Side-chain swaps in a minibinder against a Patescibacteria four helix bundle protein

The target was a four helix bundle protein from the Patescibacteria group.

Target sequence: MAQKFRFRNFKVYNDAIDFRSKIKELVRKYFPKEEQYILVDQIIRAVNSIILNIAEGSDRGTDKDFALFLNRAHTSLCEVVSCLDIALSDGYISQSIYDEYVIKSTNLSDQITAFRRKLLTSPQK

Starting binder sequence: MTAAEIEEIIRPIRQEIIDLSKRIHAEGGGDNPELNAALRRKFNAYKYYKRLLREARRREAAAQ

Folding the sequences together gives this model.
Amino acid sequence: MAQKFRFRNFKVYNDAIDFRSKIKELVRKYFPKEEQYILVDQIIRAVNSIILNIAEGSDRGTDKDFALFLNRAHTSLCEVVSCLDIALSDGYISQSIYDEYVIKSTNLSDQITAFRRKLLTSPQK
Amino acid sequence: MTAAEIEEIIRPIRQEIIDLSKRIHAEGGGDNPELNAALRRKFNAYKYYKRLLREARRREAAAQ
């Protein structure tokens, strides 16, 4: 029972869930209505993809496959940062808010990278 | 390219993204691979020109 849906116990998974909540708050508070079908749609799809790739990768049969899914999660995180760059450039968010969210993104990036490296260097798989 | 010229390139791309996003949303959230691919290509072009626009605005602000 405790090992079903094992991704739920990963720090990186839970931090990604929290990050998604923060991104949703950011979007609701600062992104203008005209971005609904453009920037809002894209940043939400990207942050959802991070979470789903971590979860799906955890259920793959090998550490190598899991590492591939973590790489996809990281690519989606890069897309979130691209959307933040656009939001800053268009004046929707301040530099201070941008920096805060880049720090959060960097924290997730470090966790994904460390996890992937651990999977690829572990002798148990 | 000037910022104004780049803005004129972005305008139709932005509208196409809006139209594609609305179609995907109306069709239940993205089961159509052709629409998803088209949206991805247009959003990639949008991101590219937004970067160029940011650079152009910085150059023009520095020249003033």

Nothing was measured in the laboratory; all structures and outcomes described here are computed predictions.

The first mutant carried H25Y in helix 1 of the binder, where His25 had made no consistent contact with the target. In the prediction, the swap seemed to hurt binding. The mutant could not be placed reliably on the target, so no contacts were available to explain the loss. The starting design was retained.

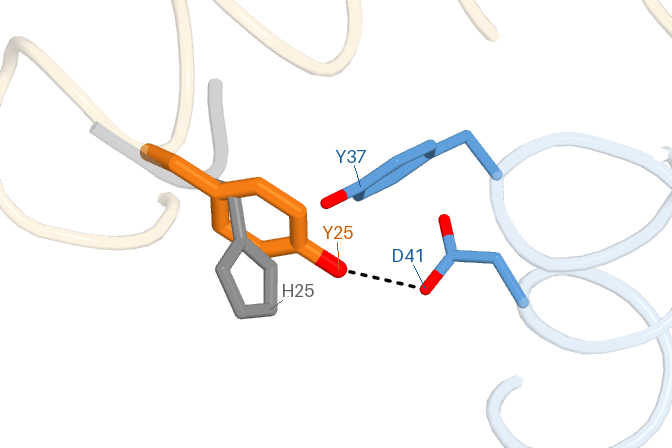
The H25Y swap near target Tyr37 and Asp41, with the old side chain in gray, the new one in orange and target residues in blue. These views use one predicted model apiece and draw its polar contacts as dashes; the description keeps to bonds found in a majority of the models.

The next mutant combined S21R in helix 1 with K47Q in helix 2. Binder Ser21 had rested against target Tyr37 and hydrogen-bonded to its backbone, while binder Lys47 had only grazed target Glu79, Ser82 and Ile86. In this variant, the modelled interaction with the target was weakened. No well-defined complex emerged, and both swaps were dropped. Arginine may have been too long for the space that serine occupied, but its effect could not be separated from that of K47Q.

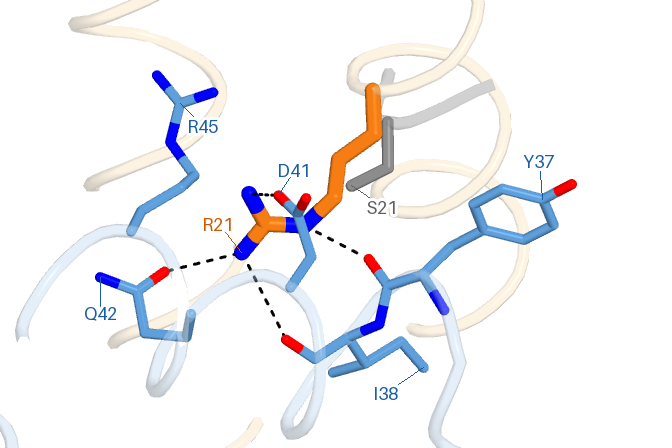
The S21R swap with target Tyr37, Ile38, Asp41, Gln42 and Arg45.

N36E replaced a helix 2 asparagine that had lain just within reach of target Arg45. This mutant looked like an improvement in predicted binding. The new Glu36 formed a salt bridge with Arg45, and binder Lys47 gained one with target Glu79. Glutamate is longer than asparagine and negatively charged, which probably let it turn a marginal contact into a useful ion pair. The mutant became the best design so far.

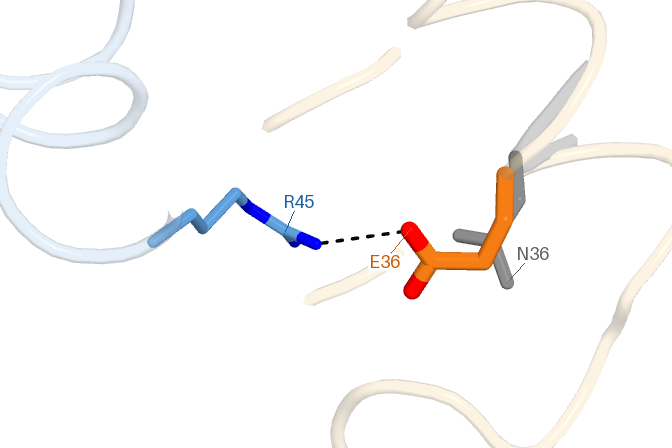
The N36E swap beside target Arg45.

E36I then put isoleucine in place of the glutamate that had paired with target Arg45. In short, the prediction was for much worse binding. The binder's position on the target became uncertain. Isoleucine cannot form a salt bridge, and its branching close to the backbone may also have suited this site poorly. Glu36 was kept.

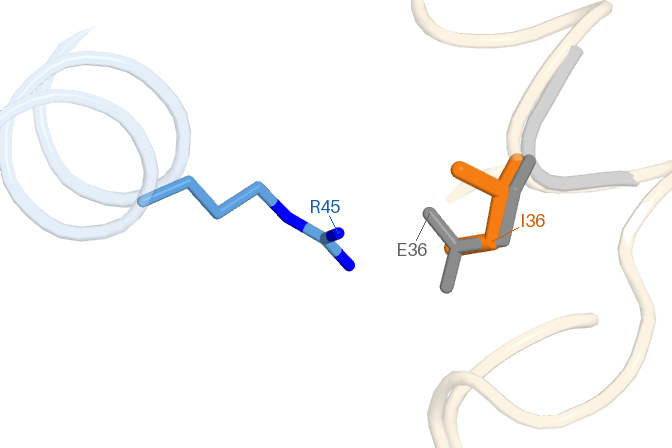
The E36I swap and target Arg45, with the mutant laid onto the earlier design's pose.

E36D and F43Y were made together in helix 2. Binder Glu36 had paired with target Arg45, and binder Phe43 had lain against target Gln42 and Cys83. The variant's predicted engagement with the target faded sharply. It had no dependable bound arrangement, and neither swap was carried forward. The shorter aspartate may have reached Arg45 less well, or the tyrosine hydroxyl may have been hard to accommodate, but the double mutant could not distinguish these possibilities.

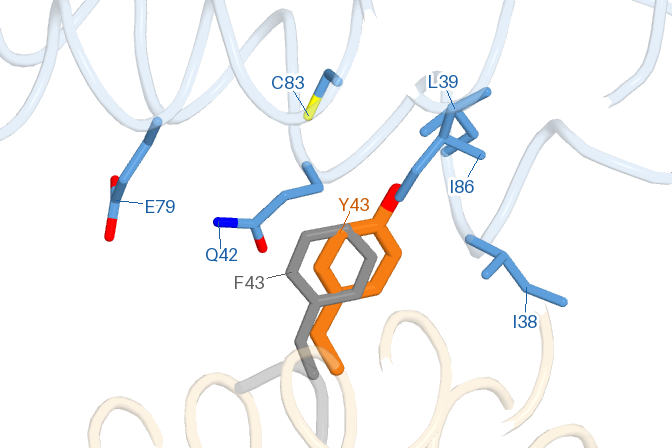
The F43Y swap among target Ile38, Leu39, Gln42, Glu79, Cys83 and Ile86.

L39F exchanged binder Leu39, a helix 2 residue that had leaned on target Arg45, for phenylalanine. With this swap applied, binding was expected to be greatly reduced. The ring contacted target Gln42 instead of Arg45. A larger, more rigid side chain presumably fitted poorly against this polar patch, and leucine was retained.

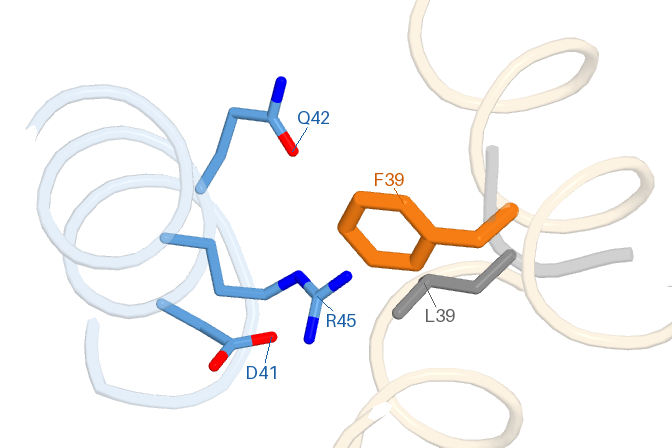
The L39F swap with target Asp41, Gln42 and Arg45.

S21A removed the hydroxyl from binder Ser21, which in the best design so far touched target Tyr37 and hydrogen-bonded to both the Tyr37 backbone and target Asp41. The swap appeared to hurt predicted binding. Ala21 still touched Tyr37, but both hydrogen bonds were gone, as was the salt bridge from binder Lys47 to target Glu79. This suggested that small size alone was not enough and that the hydroxyl mattered. Serine stayed.

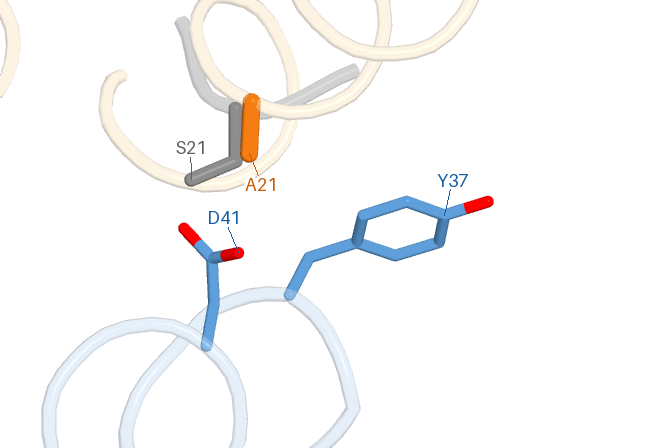
The S21A swap beside target Tyr37 and Asp41.

K50A shortened a helix 2 lysine that had run along target Ile86 and formed a salt bridge with target Asp90. In this mutant, the computed interaction was severely weakened. The binder no longer had a clear placement, and the swap was discarded. Alanine was probably too short to reach this part of the target, giving up both the nonpolar contact and the charge pair with nothing in their place.

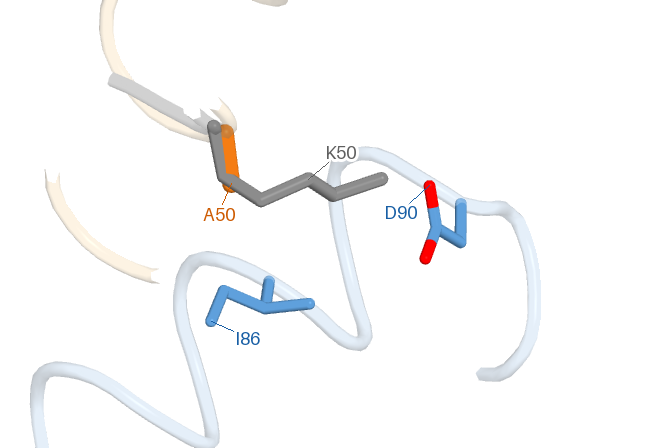
The K50A swap with target Ile86 and Asp90.

I17V trimmed one carbon from binder Ile17, which had packed against target Ile38 from helix 1. As modelled, the mutant looked like a step forward for binding. Val17 still met Ile38, so the contacts did not explain the gain, although the smaller side chain may have fitted more easily. The best design so far now carried I17V and N36E.

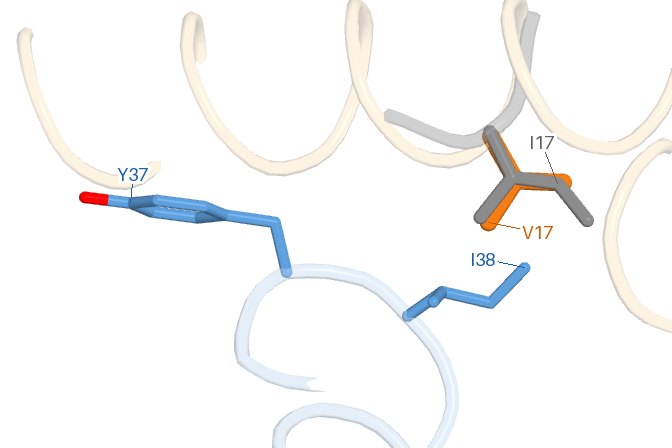
The I17V swap near target Tyr37 and Ile38.

L39F was tried again in this new background, where binder Leu39 only brushed target Asp41, Gln42 and Arg45. Put briefly, far poorer binding was predicted. Phe39 made the same glancing contacts, which left the size of the loss unexplained. The added bulk apparently brought no useful packing, and the swap was not kept.

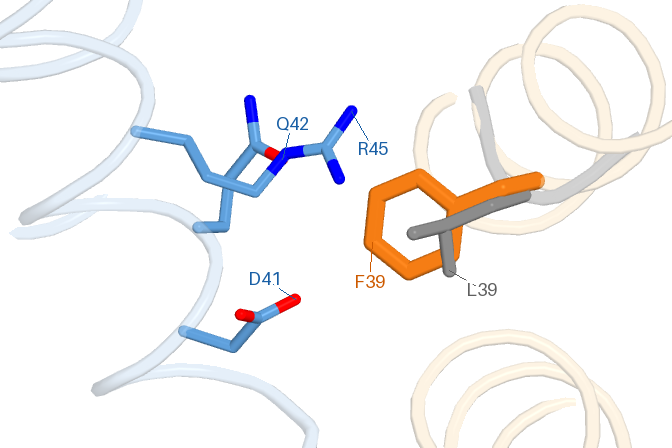
The L39F swap alongside target Asp41, Gln42 and Arg45.

I24Y introduced tyrosine in helix 1, where binder Ile24 had made only faint contact with target Arg45. The mutant's engagement with the target was predicted to diminish. Tyr24 did settle against Arg45, but the salt bridge between that arginine and binder Glu36 disappeared. The two binder residues may have competed for one partner, with the ring contact worth less than the ion pair. Ile24 remained.

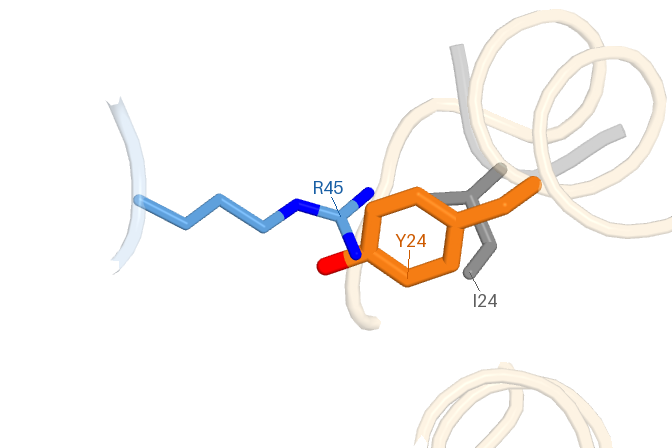
The I24Y swap beside target Arg45.

K50F and R51Y changed adjacent residues of helix 2. Binder Lys50 had contacted target Ile86 and paired with target Asp90, whereas binder Arg51 had had no lasting partner on the target. With both swaps applied, predicted binding was enhanced. Phe50 gave up the salt bridge but spread over target Asp85, Ile86 and Ser89, while Tyr51 lay against target Ser82 and Asp85 and hydrogen-bonded to both. Elsewhere, binder Phe43 traded contact with target Ile38 for Glu79, binder Tyr46 reached target Ile86, and binder Arg14 lost a hydrogen bond to the backbone of target Glu34. The two rings probably covered this target helix more fully than the flexible, charged side chains had, though neither swap could be credited alone. Both joined the best design so far.

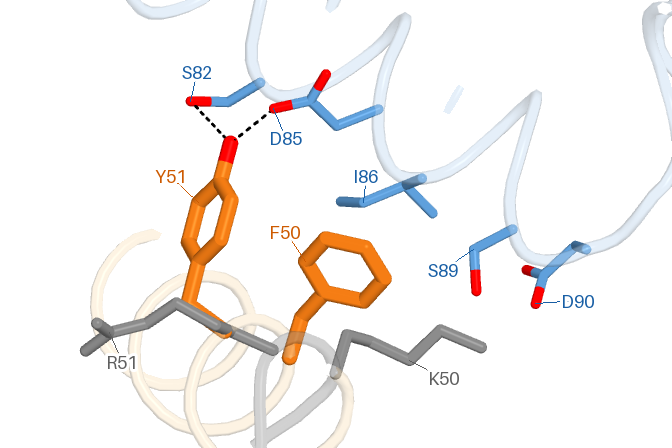
The K50F and R51Y swaps with target Ser82, Asp85, Ile86, Ser89 and Asp90.

L39F was next made in the updated design, in which binder Leu39 still only skimmed target Asp41, Gln42 and Arg45. The swap seemed to hurt modelled binding badly. No trustworthy complex was obtained, and leucine was again retained. A large loss in three backgrounds pointed to a local mismatch with the phenyl ring that changes elsewhere had not relieved.

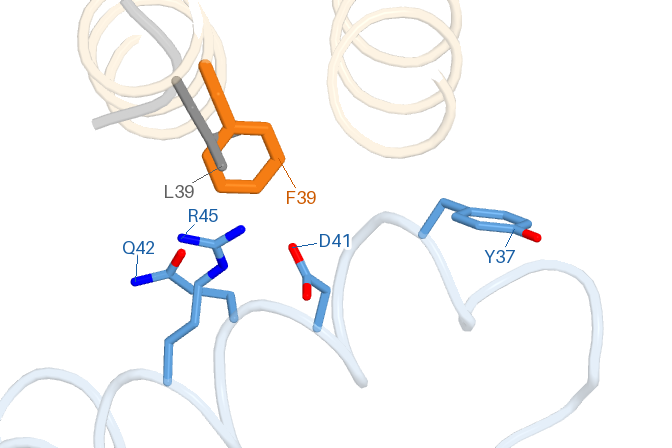
The L39F swap with target Tyr37, Asp41, Gln42 and Arg45.

H25Y was also repeated, with binder His25 now resting on target Tyr37. In this mutant, the predicted interaction was greatly weakened. Tyr25 kept the contact with Tyr37 and binder Phe43 regained target Ile38, so the contacts offered no explanation. Since tyrosine had fared worse both times, the smaller histidine ring may simply have suited the site better, and it was kept.

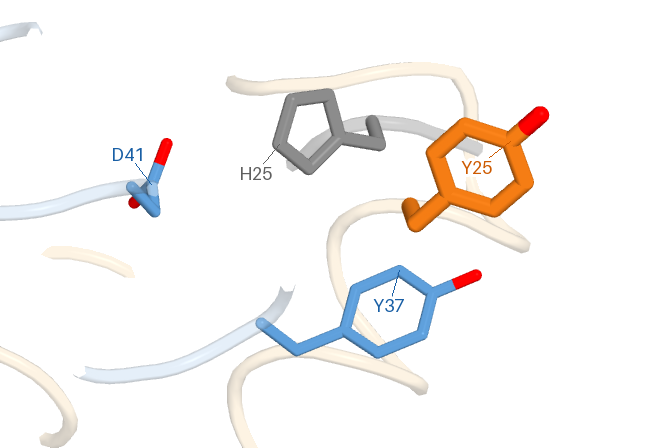
The H25Y swap beside target Tyr37 and Asp41.

F43Q placed glutamine where the ring of binder Phe43 had sat against target Gln42, Glu79 and Cys83. The mutant looked like a large step backward in computed binding. Its placement on the target was unresolved, and the swap was rejected. Phenylalanine had spanned two target helices, and a flexible, polar amide probably could not replace that broad nonpolar surface.

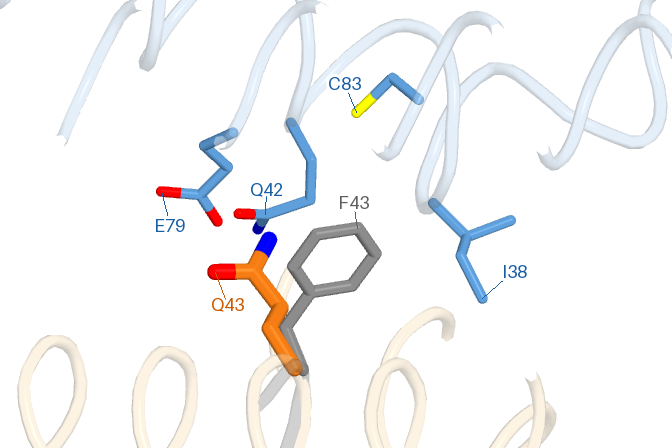
The F43Q swap with target Ile38, Gln42, Glu79 and Cys83, the mutant being laid onto the earlier design's pose.

R14Q neutralized a helix 1 arginine that had formed a salt bridge with target Glu35 and lain across target Ile38. In brief, much weaker binding was expected. Gln14 lacked the salt bridge and scarcely reached Ile38, while target Glu79 lost its packing with binder Phe43 and its salt bridge with binder Lys47. Arginine's length and charge may therefore have helped to seat both binder helices. Arg14 was retained.

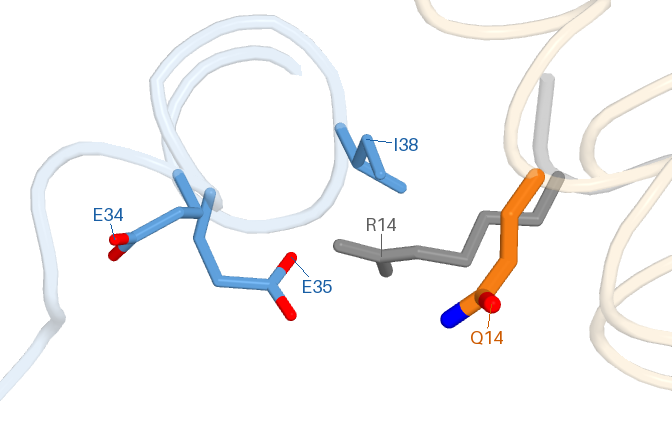
The R14Q swap with target Glu34, Glu35 and Ile38.

The best design overall carried I17V, N36E, K50F and R51Y. It was predicted to bind far better than the starting design, and its interface was modelled with confidence.

Final binder sequence: MTAAEIEEIIRPIRQEVIDLSKRIHAEGGGDNPELEAALRRKFNAYKYYFYLLREARRREAAAQ

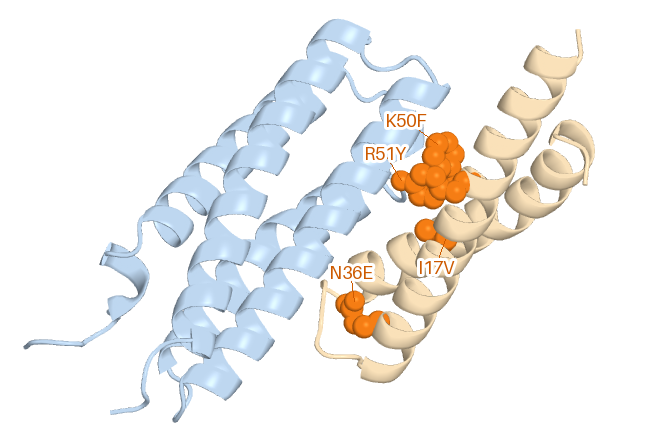
The whole final complex, with the target in pale blue, the binder in pale orange and the side chains that differ from the start as orange spheres.

Taken together, the predictions favored a binder that covered target Tyr37, Ile38 and Ile86 and paired with the charges around them. In binder helix 1, this meant a long, positive Arg14 for target Glu35, a compact, nonpolar Val17 alongside Ile18 on target Ile38, and a small, hydrogen-bonding Ser21 for target Tyr37 and Asp41. Binder Lys22 and His25 also lay against Tyr37.

In binder helix 2, they favored an acidic Glu36 for target Arg45, a nonpolar ring at Phe43, and the aromatic pair Phe50 and Tyr51 over the target helix from Ser82 to Ser89. Binder Tyr46 covered target Ile38 and Ile86, and binder Lys47 and Arg54 paired with target Glu79 and Asp85, respectively, although none of these three was tested alone. The predictions disfavored phenylalanine at binder position 39, tyrosine at 24 or 25, alanine at 21 or 50, glutamine at 14 or 43, and isoleucine at 36. A salt bridge was given up with a net predicted gain only when the aromatic pair supplied broader packing and new hydrogen bonds in its place.